# Side-chain swaps in a minibinder against a DUF2147 protein

The target was a DUF2147 domain-containing protein from Betaproteobacteria.

Target sequence: MKKLLAAAAALMVSGVAFAQNATPVGLWKSIDEKSKVEKSLVRITETGGVISGKIEKLLDPAVKPDAVCDECSGELKGKPVVGLTIISGAKKNPDESAQWDGGTVLDPANGKTYKLRLRPSADNKKLEVRGYVGTPMIGRSQTWVRVE

Its site comprised several strands and an adjoining, largely hydrophobic loop, approached by a three-helix binder of 76 residues.

Starting binder: SRRRVLEELLRSFEFEPGMESRSLARLAERKMAEAERDMKEHEGDGELVAELRKRYDELKRTREMLKAAAAEEEAQ

Predicted structure:
């Protein structure tokens, strides 16, 4: 009686724990952790198992909507920040729970590219976006909030 | 508890002045000291110590790469 209800509850929790829909794919809002200023909308897509992400919109009122990537290198120098691909080459890591990596993230503020780790939350509402150098221990993270 | 110790090592400092190579090399040095302290504090947990040593070695390699990059940046 009580044991049967507990077993059923555990099975439902186990099904929820496997939230097979936890994914970096979607439309995400980045927010500055200190100022709480909403910075941008980034659309993350997957093609052939490969994750990419583009800045779809700039939200920070202190930034011009036609801002360009002055600090970028090569063909990207001077390109509009809106439409810029900032996430490239990330793939699901089969050895880690809910982790995508192996790719890069471009920071348009300084034009530098970092190794990338993406971790969606179990409820699929938040995304940890970590840019790092060498080892994941040396880097900076942001938490993005799902819009779509 | 091993996850908590390792996750603390991964946490960025609340102030991160930027991603300049010299600054990141100093961050790596601080995390190396933290890993050494944690290895000593948890010396009875051989699996945790082994993992911390692996992390320490990754940090050391990253620090050396960053110091080389910083020297190049500063020479320009």
């Amino acid at each position: 009686m009580k044991k049967l209800l507990a077993a059923a509850a555990a099975l439902m929790v186990s099904g929820v724990a496997f939230a097979q829909n936890a994914t970096p794919v979607g439309l995400w809002k980045s927010i500055d952790e200190k100022s709480k200023v909403e910075k941008s909308l980034v659309r993350i897509t997957e093609t052939g198992g490969v994750i990419s992400g583009k800045i779809e919109k700039l939200l920070d009122p202190a930034v011009k909507p036609d801002a360009v990537c002055d600090e970028c290198s090569g063909e990207l120098k001077g390109k509009p920040v809106v439409g810029l691909t900032i996430i490239s080459g990330a793939k699901k890591n089969p050895d880690e729970s809910a982790q995508w990596d192996g790719g890069t993230v471009l920071d348009p503020a300084n034009g530098k590219t970092y190794k990338l780790r993406l971790r969606p939350s179990a409820d699929n509402k938040k995304l940890e976006v970590r840019g790092y150098v060498g080892t994941p221990m040396i880097g900076r993270s942001q938490t993005w909030v799902r819009v779509e | 508890s091993r996850r908590r110790v390792l996750e603390e090592l991964l946490r960025s400092f609340e102030f991160e002045p930027g991603m300049e190579s010299r600054s990141l090399a100093r961050l790596a040095e601080r995390k190396m000291a933290e890993a050494e302290r944690d290895m000593k504090e948890h010396e009875g947990d051989g699996e945790l110590v082994a993992e911390l040593r692996k992390r320490y070695d990754e940090l050391k390699r990253t620090r050396e790469m960053l110091k080389a990059a910083a020297a190049e940046e500063e020479a320009q």

Initially, the binder gathered around the target's Met137 and Ile138, also reaching target Arg130, Val133, Gly134 and Thr135. All structures and effects described here are a model's predictions, plausible but unverified by experiment. Each mutant was made from and compared with the best design so far, the parent. Swaps always refer to binder residues.

## Arg26Glu

Arg26, in helix 2, had no steady target contact. Arg26Glu appeared to impair predicted binding severely, and the model could not place the mutant reliably. Contacts did not explain this, though the charge reversal may have disturbed the binder itself.

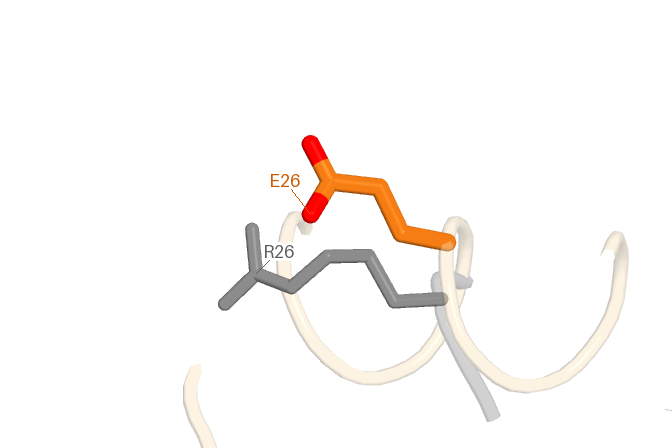
Arg26Glu overlaid on the parent's pose, with no target residue near enough to draw; close-ups show old side chains in gray, new ones in orange and target residues in blue. Dashes in these pictures mark polar contacts in a single prediction; the text counts only contacts that most of the models share.

## Glu20Tyr and Leu66Phe

Loop residue Glu20 had no lasting target contact, while Leu66 in helix 3 rested against target Val133. The pair was expected to weaken binding greatly. No dependable complex emerged; either aromatic ring might have been hard to accommodate.

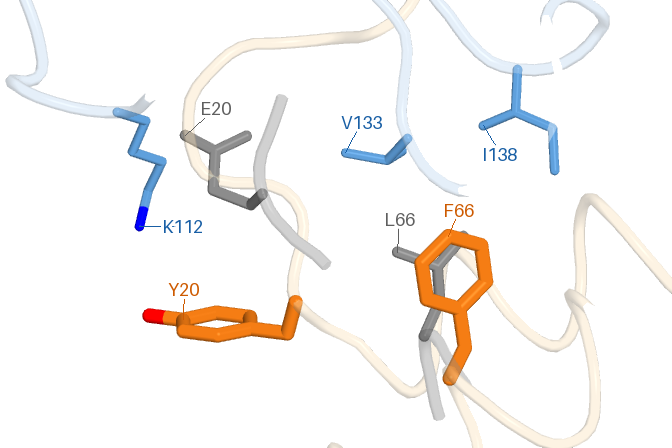
Glu20Tyr and Leu66Phe with target Lys112, Val133 and Ile138.

## Leu24Glu and Glu58Gln

Leu24 in helix 2 grazed target Val133 and Ile138. Glu58 in helix 3 hydrogen-bonded to target Thr135 and lay against Met137. Predicted affinity for the double mutant went down sharply, and its placement was uncertain. A carboxylate beside hydrophobic residues could have been costly, as could an altered hydrogen bond.

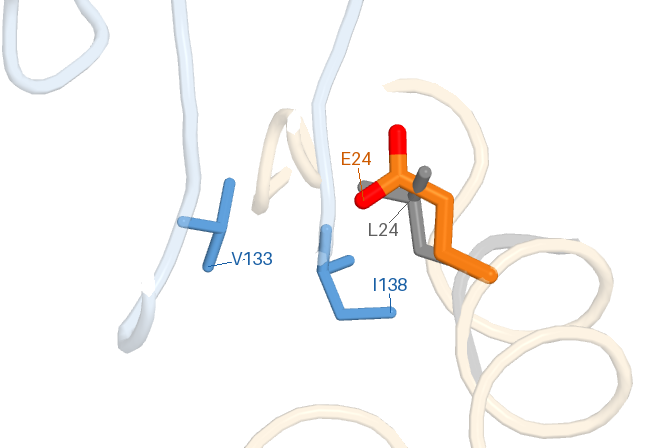
Leu24Glu overlaid on the parent's pose, with target Val133 and Ile138.

## Arg55Leu

Arg55, in helix 3, leaned on target Met137. Per the model, Arg55Leu probably boosted affinity, and the mutant became the parent. Leucine kept the contact, likely suiting methionine better by offering a nonpolar surface without a charge. Elsewhere, binder Glu16 gained a salt bridge to target Arg140 and Gly18 a backbone hydrogen bond to target Tyr114, while helix 3 loosened its hold on target Val133.

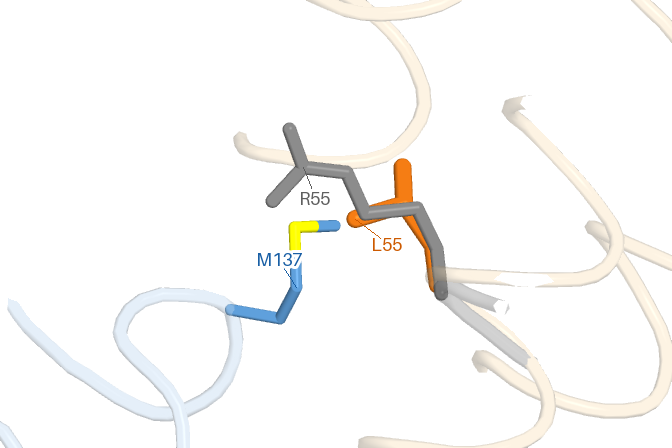
Arg55Leu with target Met137.

## Leu66Phe

Leu66 now only brushed target Val133. Leu66Phe alone may have rendered the binder far less potent than the parent, according to the model, which found no convincing arrangement. So marginal a contact hardly explained the size of the effect.

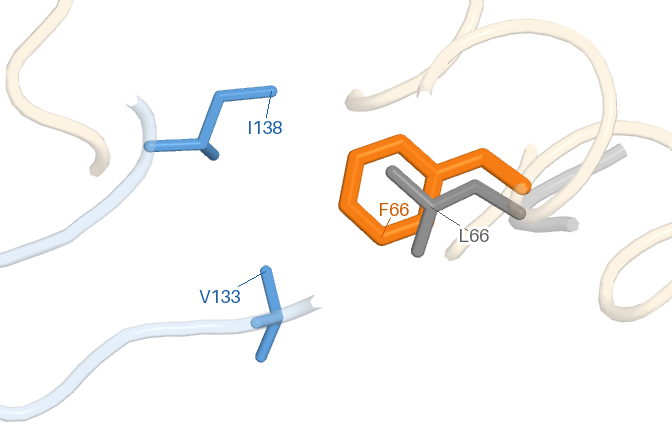
Leu66Phe with target Val133 and Ile138.

## Lys31Leu

Lys31, in helix 2, lay against target Met137 and Ile138 and hydrogen-bonded to the Met137 backbone. Lys31Leu appeared to impair modelled binding badly, leaving no trustworthy pose. Leucine lacks lysine's reach and charged amine, which probably helped anchor the target loop.

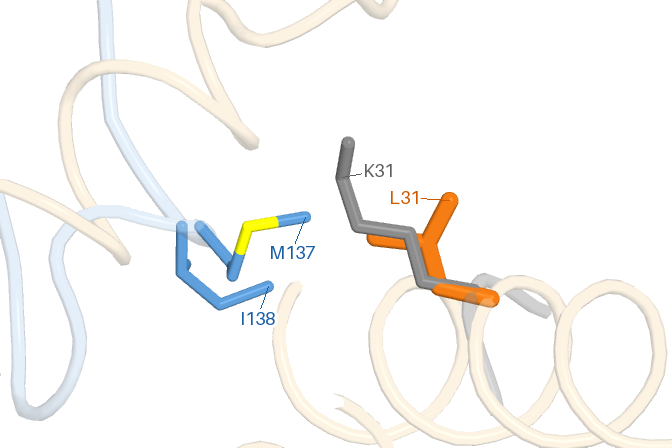
Lys31Leu overlaid on the parent's pose, with target Met137 and Ile138.

## Leu59Ala

Leu59, in helix 3, nestled against target Met137 and Ile138. Leu59Ala was expected to weaken binding. Alanine only skimmed target Thr135 and Met137, and binder Lys31 lost its hydrogen bond. A methyl group was probably too small to fill the space.

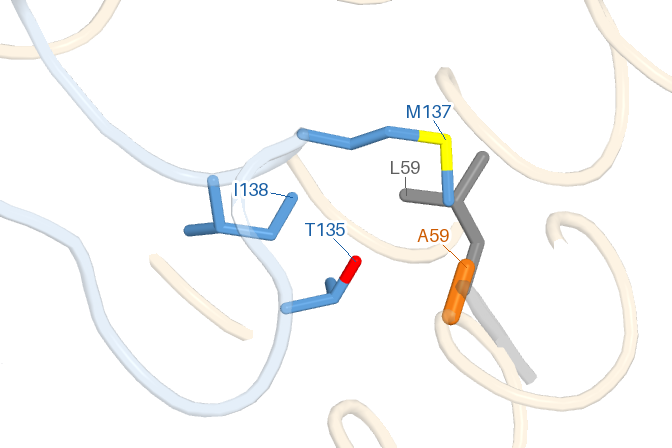
Leu59Ala with target Thr135, Met137 and Ile138.

## Glu14Asp and Phe15Met

In the loop after helix 1, Glu14 had no steady partner, while Phe15 covered target Tyr114, Ile138, Gly139 and Arg140. Predicted affinity for this mutant went up, and both swaps were carried forward. Asp14 lightly touched the target around Arg130 and Arg140. Met15 gave up Ile138 but kept the other contacts and added a backbone-to-backbone hydrogen bond with target Gly139. A flexible side chain may have let the loop settle against the strand, although neither swap was tested alone.

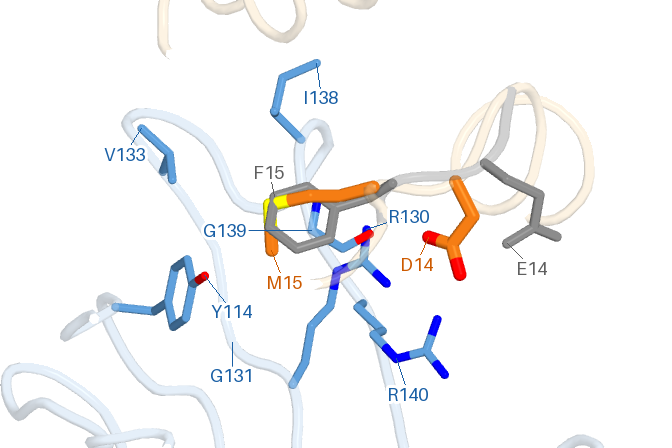
Glu14Asp and Phe15Met with target residues including Tyr114, Arg130, Gly139 and Arg140.

## Leu9Lys and Leu27Arg

Leu9 in helix 1 touched target Met137, and Leu27 in helix 2 touched target Ile138. Per the model, the pair probably lowered affinity drastically. No reliable pose was found, perhaps because both swaps put charges against the hydrophobic loop.

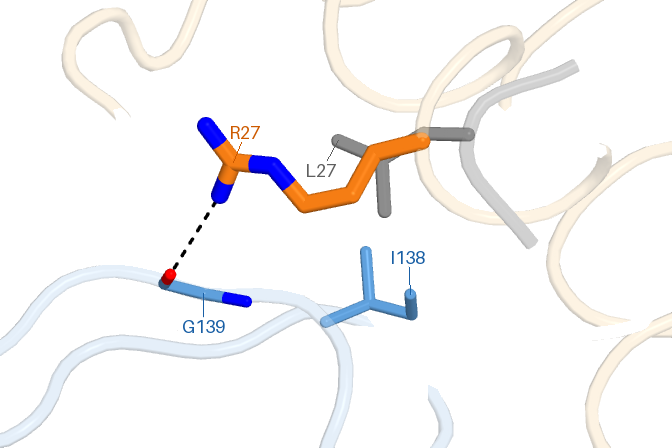
Leu27Arg with target Ile138 and Gly139.

## Arg11Tyr and Glu34Met

Neither Arg11 in helix 1 nor Glu34 in helix 2 contacted the target consistently. The model suggested that these swaps may have made the binder more potent, and this mutant took over as parent. Tyr11 hydrogen-bonded to target Arg117 and Glu128 and lay against Glu128 and Arg130, while binder Asp14 formed a salt bridge with target Arg130. Tyrosine plausibly suited this arginine-rich patch better than another positive charge. Met34 made no steady target contact, but an indirect contribution could not be excluded.

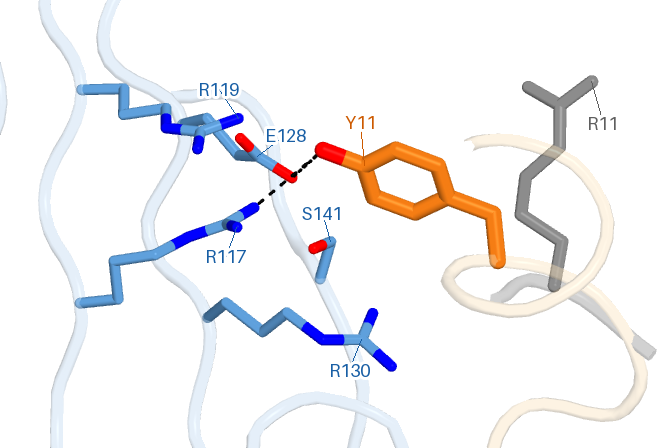
Arg11Tyr with target residues including Arg117, Glu128 and Arg130.

## Glu58Trp and Leu59Gln

Glu58 hydrogen-bonded to target Thr135 and touched Met137; Leu59 sat against target Met137 and Ile138. Together, the swaps appeared to impair predicted binding heavily, with no credible complex. Losing the carboxylate, adding bulk or burying a polar amide could each have been responsible.

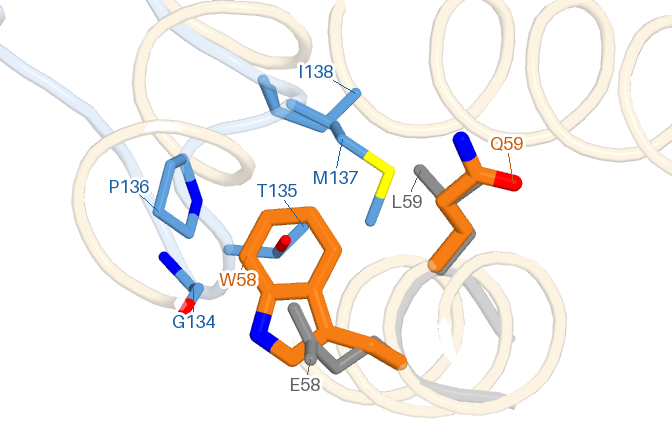
Glu58Trp and Leu59Gln overlaid on the parent's pose, with target Gly134 through Ile138.

## Leu59Val and Leu66Ser

Leu59 bridged target Met137 and Ile138, while Leu66 was just within reach of target Val133. This combination was expected to weaken binding substantially. Val59 retained only Met137, Ser66 had no steady partner, and binder Tyr11 and Asp14 lost some contacts. Valine's shorter reach may have mattered, and both new residues favor helices less than leucine does.

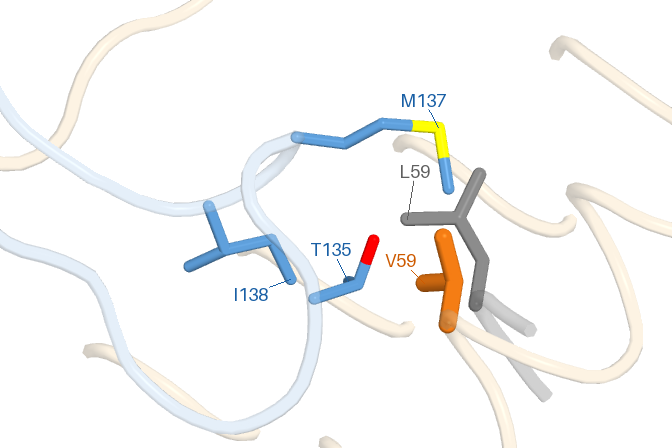
Leu59Val with target Thr135, Met137 and Ile138.

## Leu10Val and Leu66Gln

Leu10, in helix 1, lay against target Pro136 and Met137, its backbone hydrogen-bonding to target Arg130. Leu66 grazed target Val133. Predicted affinity for the mutant went down. Gln66 did contact Val133, but Val10 only skimmed its three partners. This suggested, without isolating it, that valine was too short.

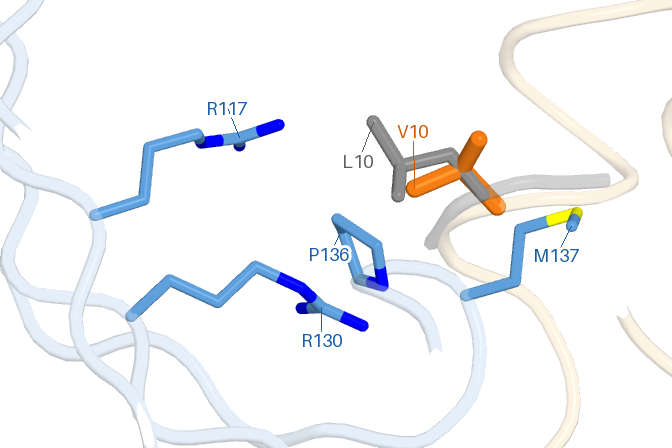
Leu10Val with target Arg117, Arg130, Pro136 and Met137.

## Lys31Gln

Lys31 still held the backbone of target Met137, though close to the like charge of target Arg130. Per the model, Lys31Gln probably lowered affinity steeply, and the pose became uncertain. Since both leucine and the hydrogen-bond donor glutamine fared poorly, lysine's length or charge seemed to matter.

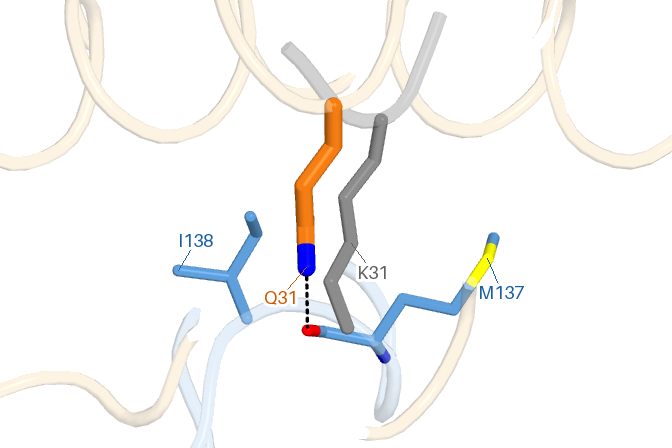
Lys31Gln with target Met137 and Ile138.

## Leu59Met

Leu59 contacted target Met137 and Ile138. Leu59Met may have left the binder about as potent as the parent in the model, so the parent was retained. Met59 preserved both contacts, with some gains and losses elsewhere. Similar size and hydrophobicity likely made it an adequate substitute.

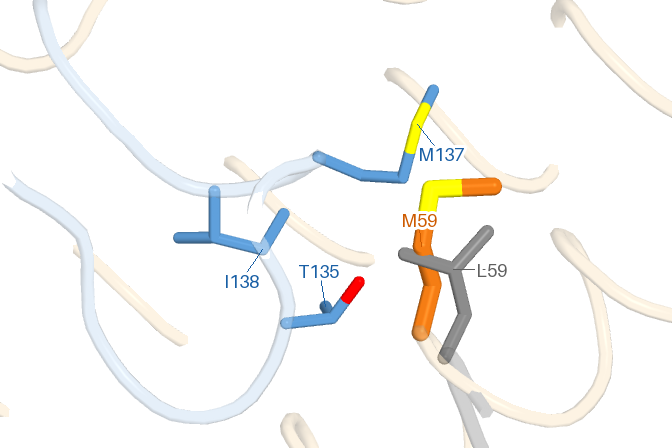
Leu59Met with target Thr135, Met137 and Ile138.

## Leu55Phe and Leu59Phe

Both helix 3 leucines pressed on target Met137, and Leu59 also on Ile138. The double swap appeared to impair computed binding greatly. The rings kept those contacts, and Phe59 added target Thr135, but binder Leu10 and Tyr11 lost hydrogen bonds to target Arg130 and Arg117, respectively. The combined bulk may have shifted helix 1 away from the strands.

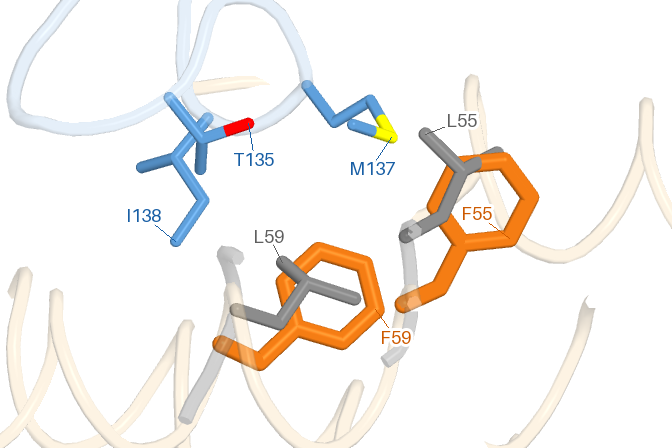
Leu55Phe and Leu59Phe with target Thr135, Met137 and Ile138.

## The resulting design

The best design carried Arg11Tyr, Glu14Asp, Phe15Met, Glu34Met and Arg55Leu. It was predicted to bind far better than the starting binder, with a confidently modelled interface.

Final binder: SRRRVLEELLYSFDMEPGMESRSLARLAERKMAMAERDMKEHEGDGELVAELRKLYDELKRTREMLKAAAAEEEAQ

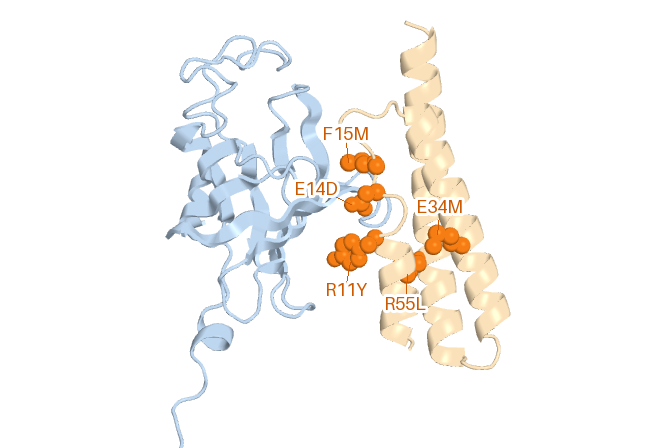
The final complex, with the target pale blue, the binder pale orange and side chains that differ from the start as orange spheres.

## What the target wanted

The predictions favored medium-sized nonpolar side chains around target Met137 and Ile138: leucine at binder positions 9, 10, 24, 27 and 55, and leucine or methionine at 59. They also favored keeping Lys31 against the target loop's backbone and Glu58 beside target Thr135. Support for positions 9, 10, 24, 27 and 58 came only from paired swaps.

Along the strands, the preferred binder offered Tyr11 to target Arg117 and Glu128, Asp14 to target Arg130, and Glu16 to target Lys34 and Arg140. Its Met15 lay against target Tyr114 and bonded through its backbone to target Gly139.

The predictions argued against replacing Lys31, shrinking Leu59, introducing charges among the hydrophobic contacts, or installing phenylalanine at both 55 and 59. Arg26Glu and Leu66Phe were also best avoided, even though the original residues scarcely met the target.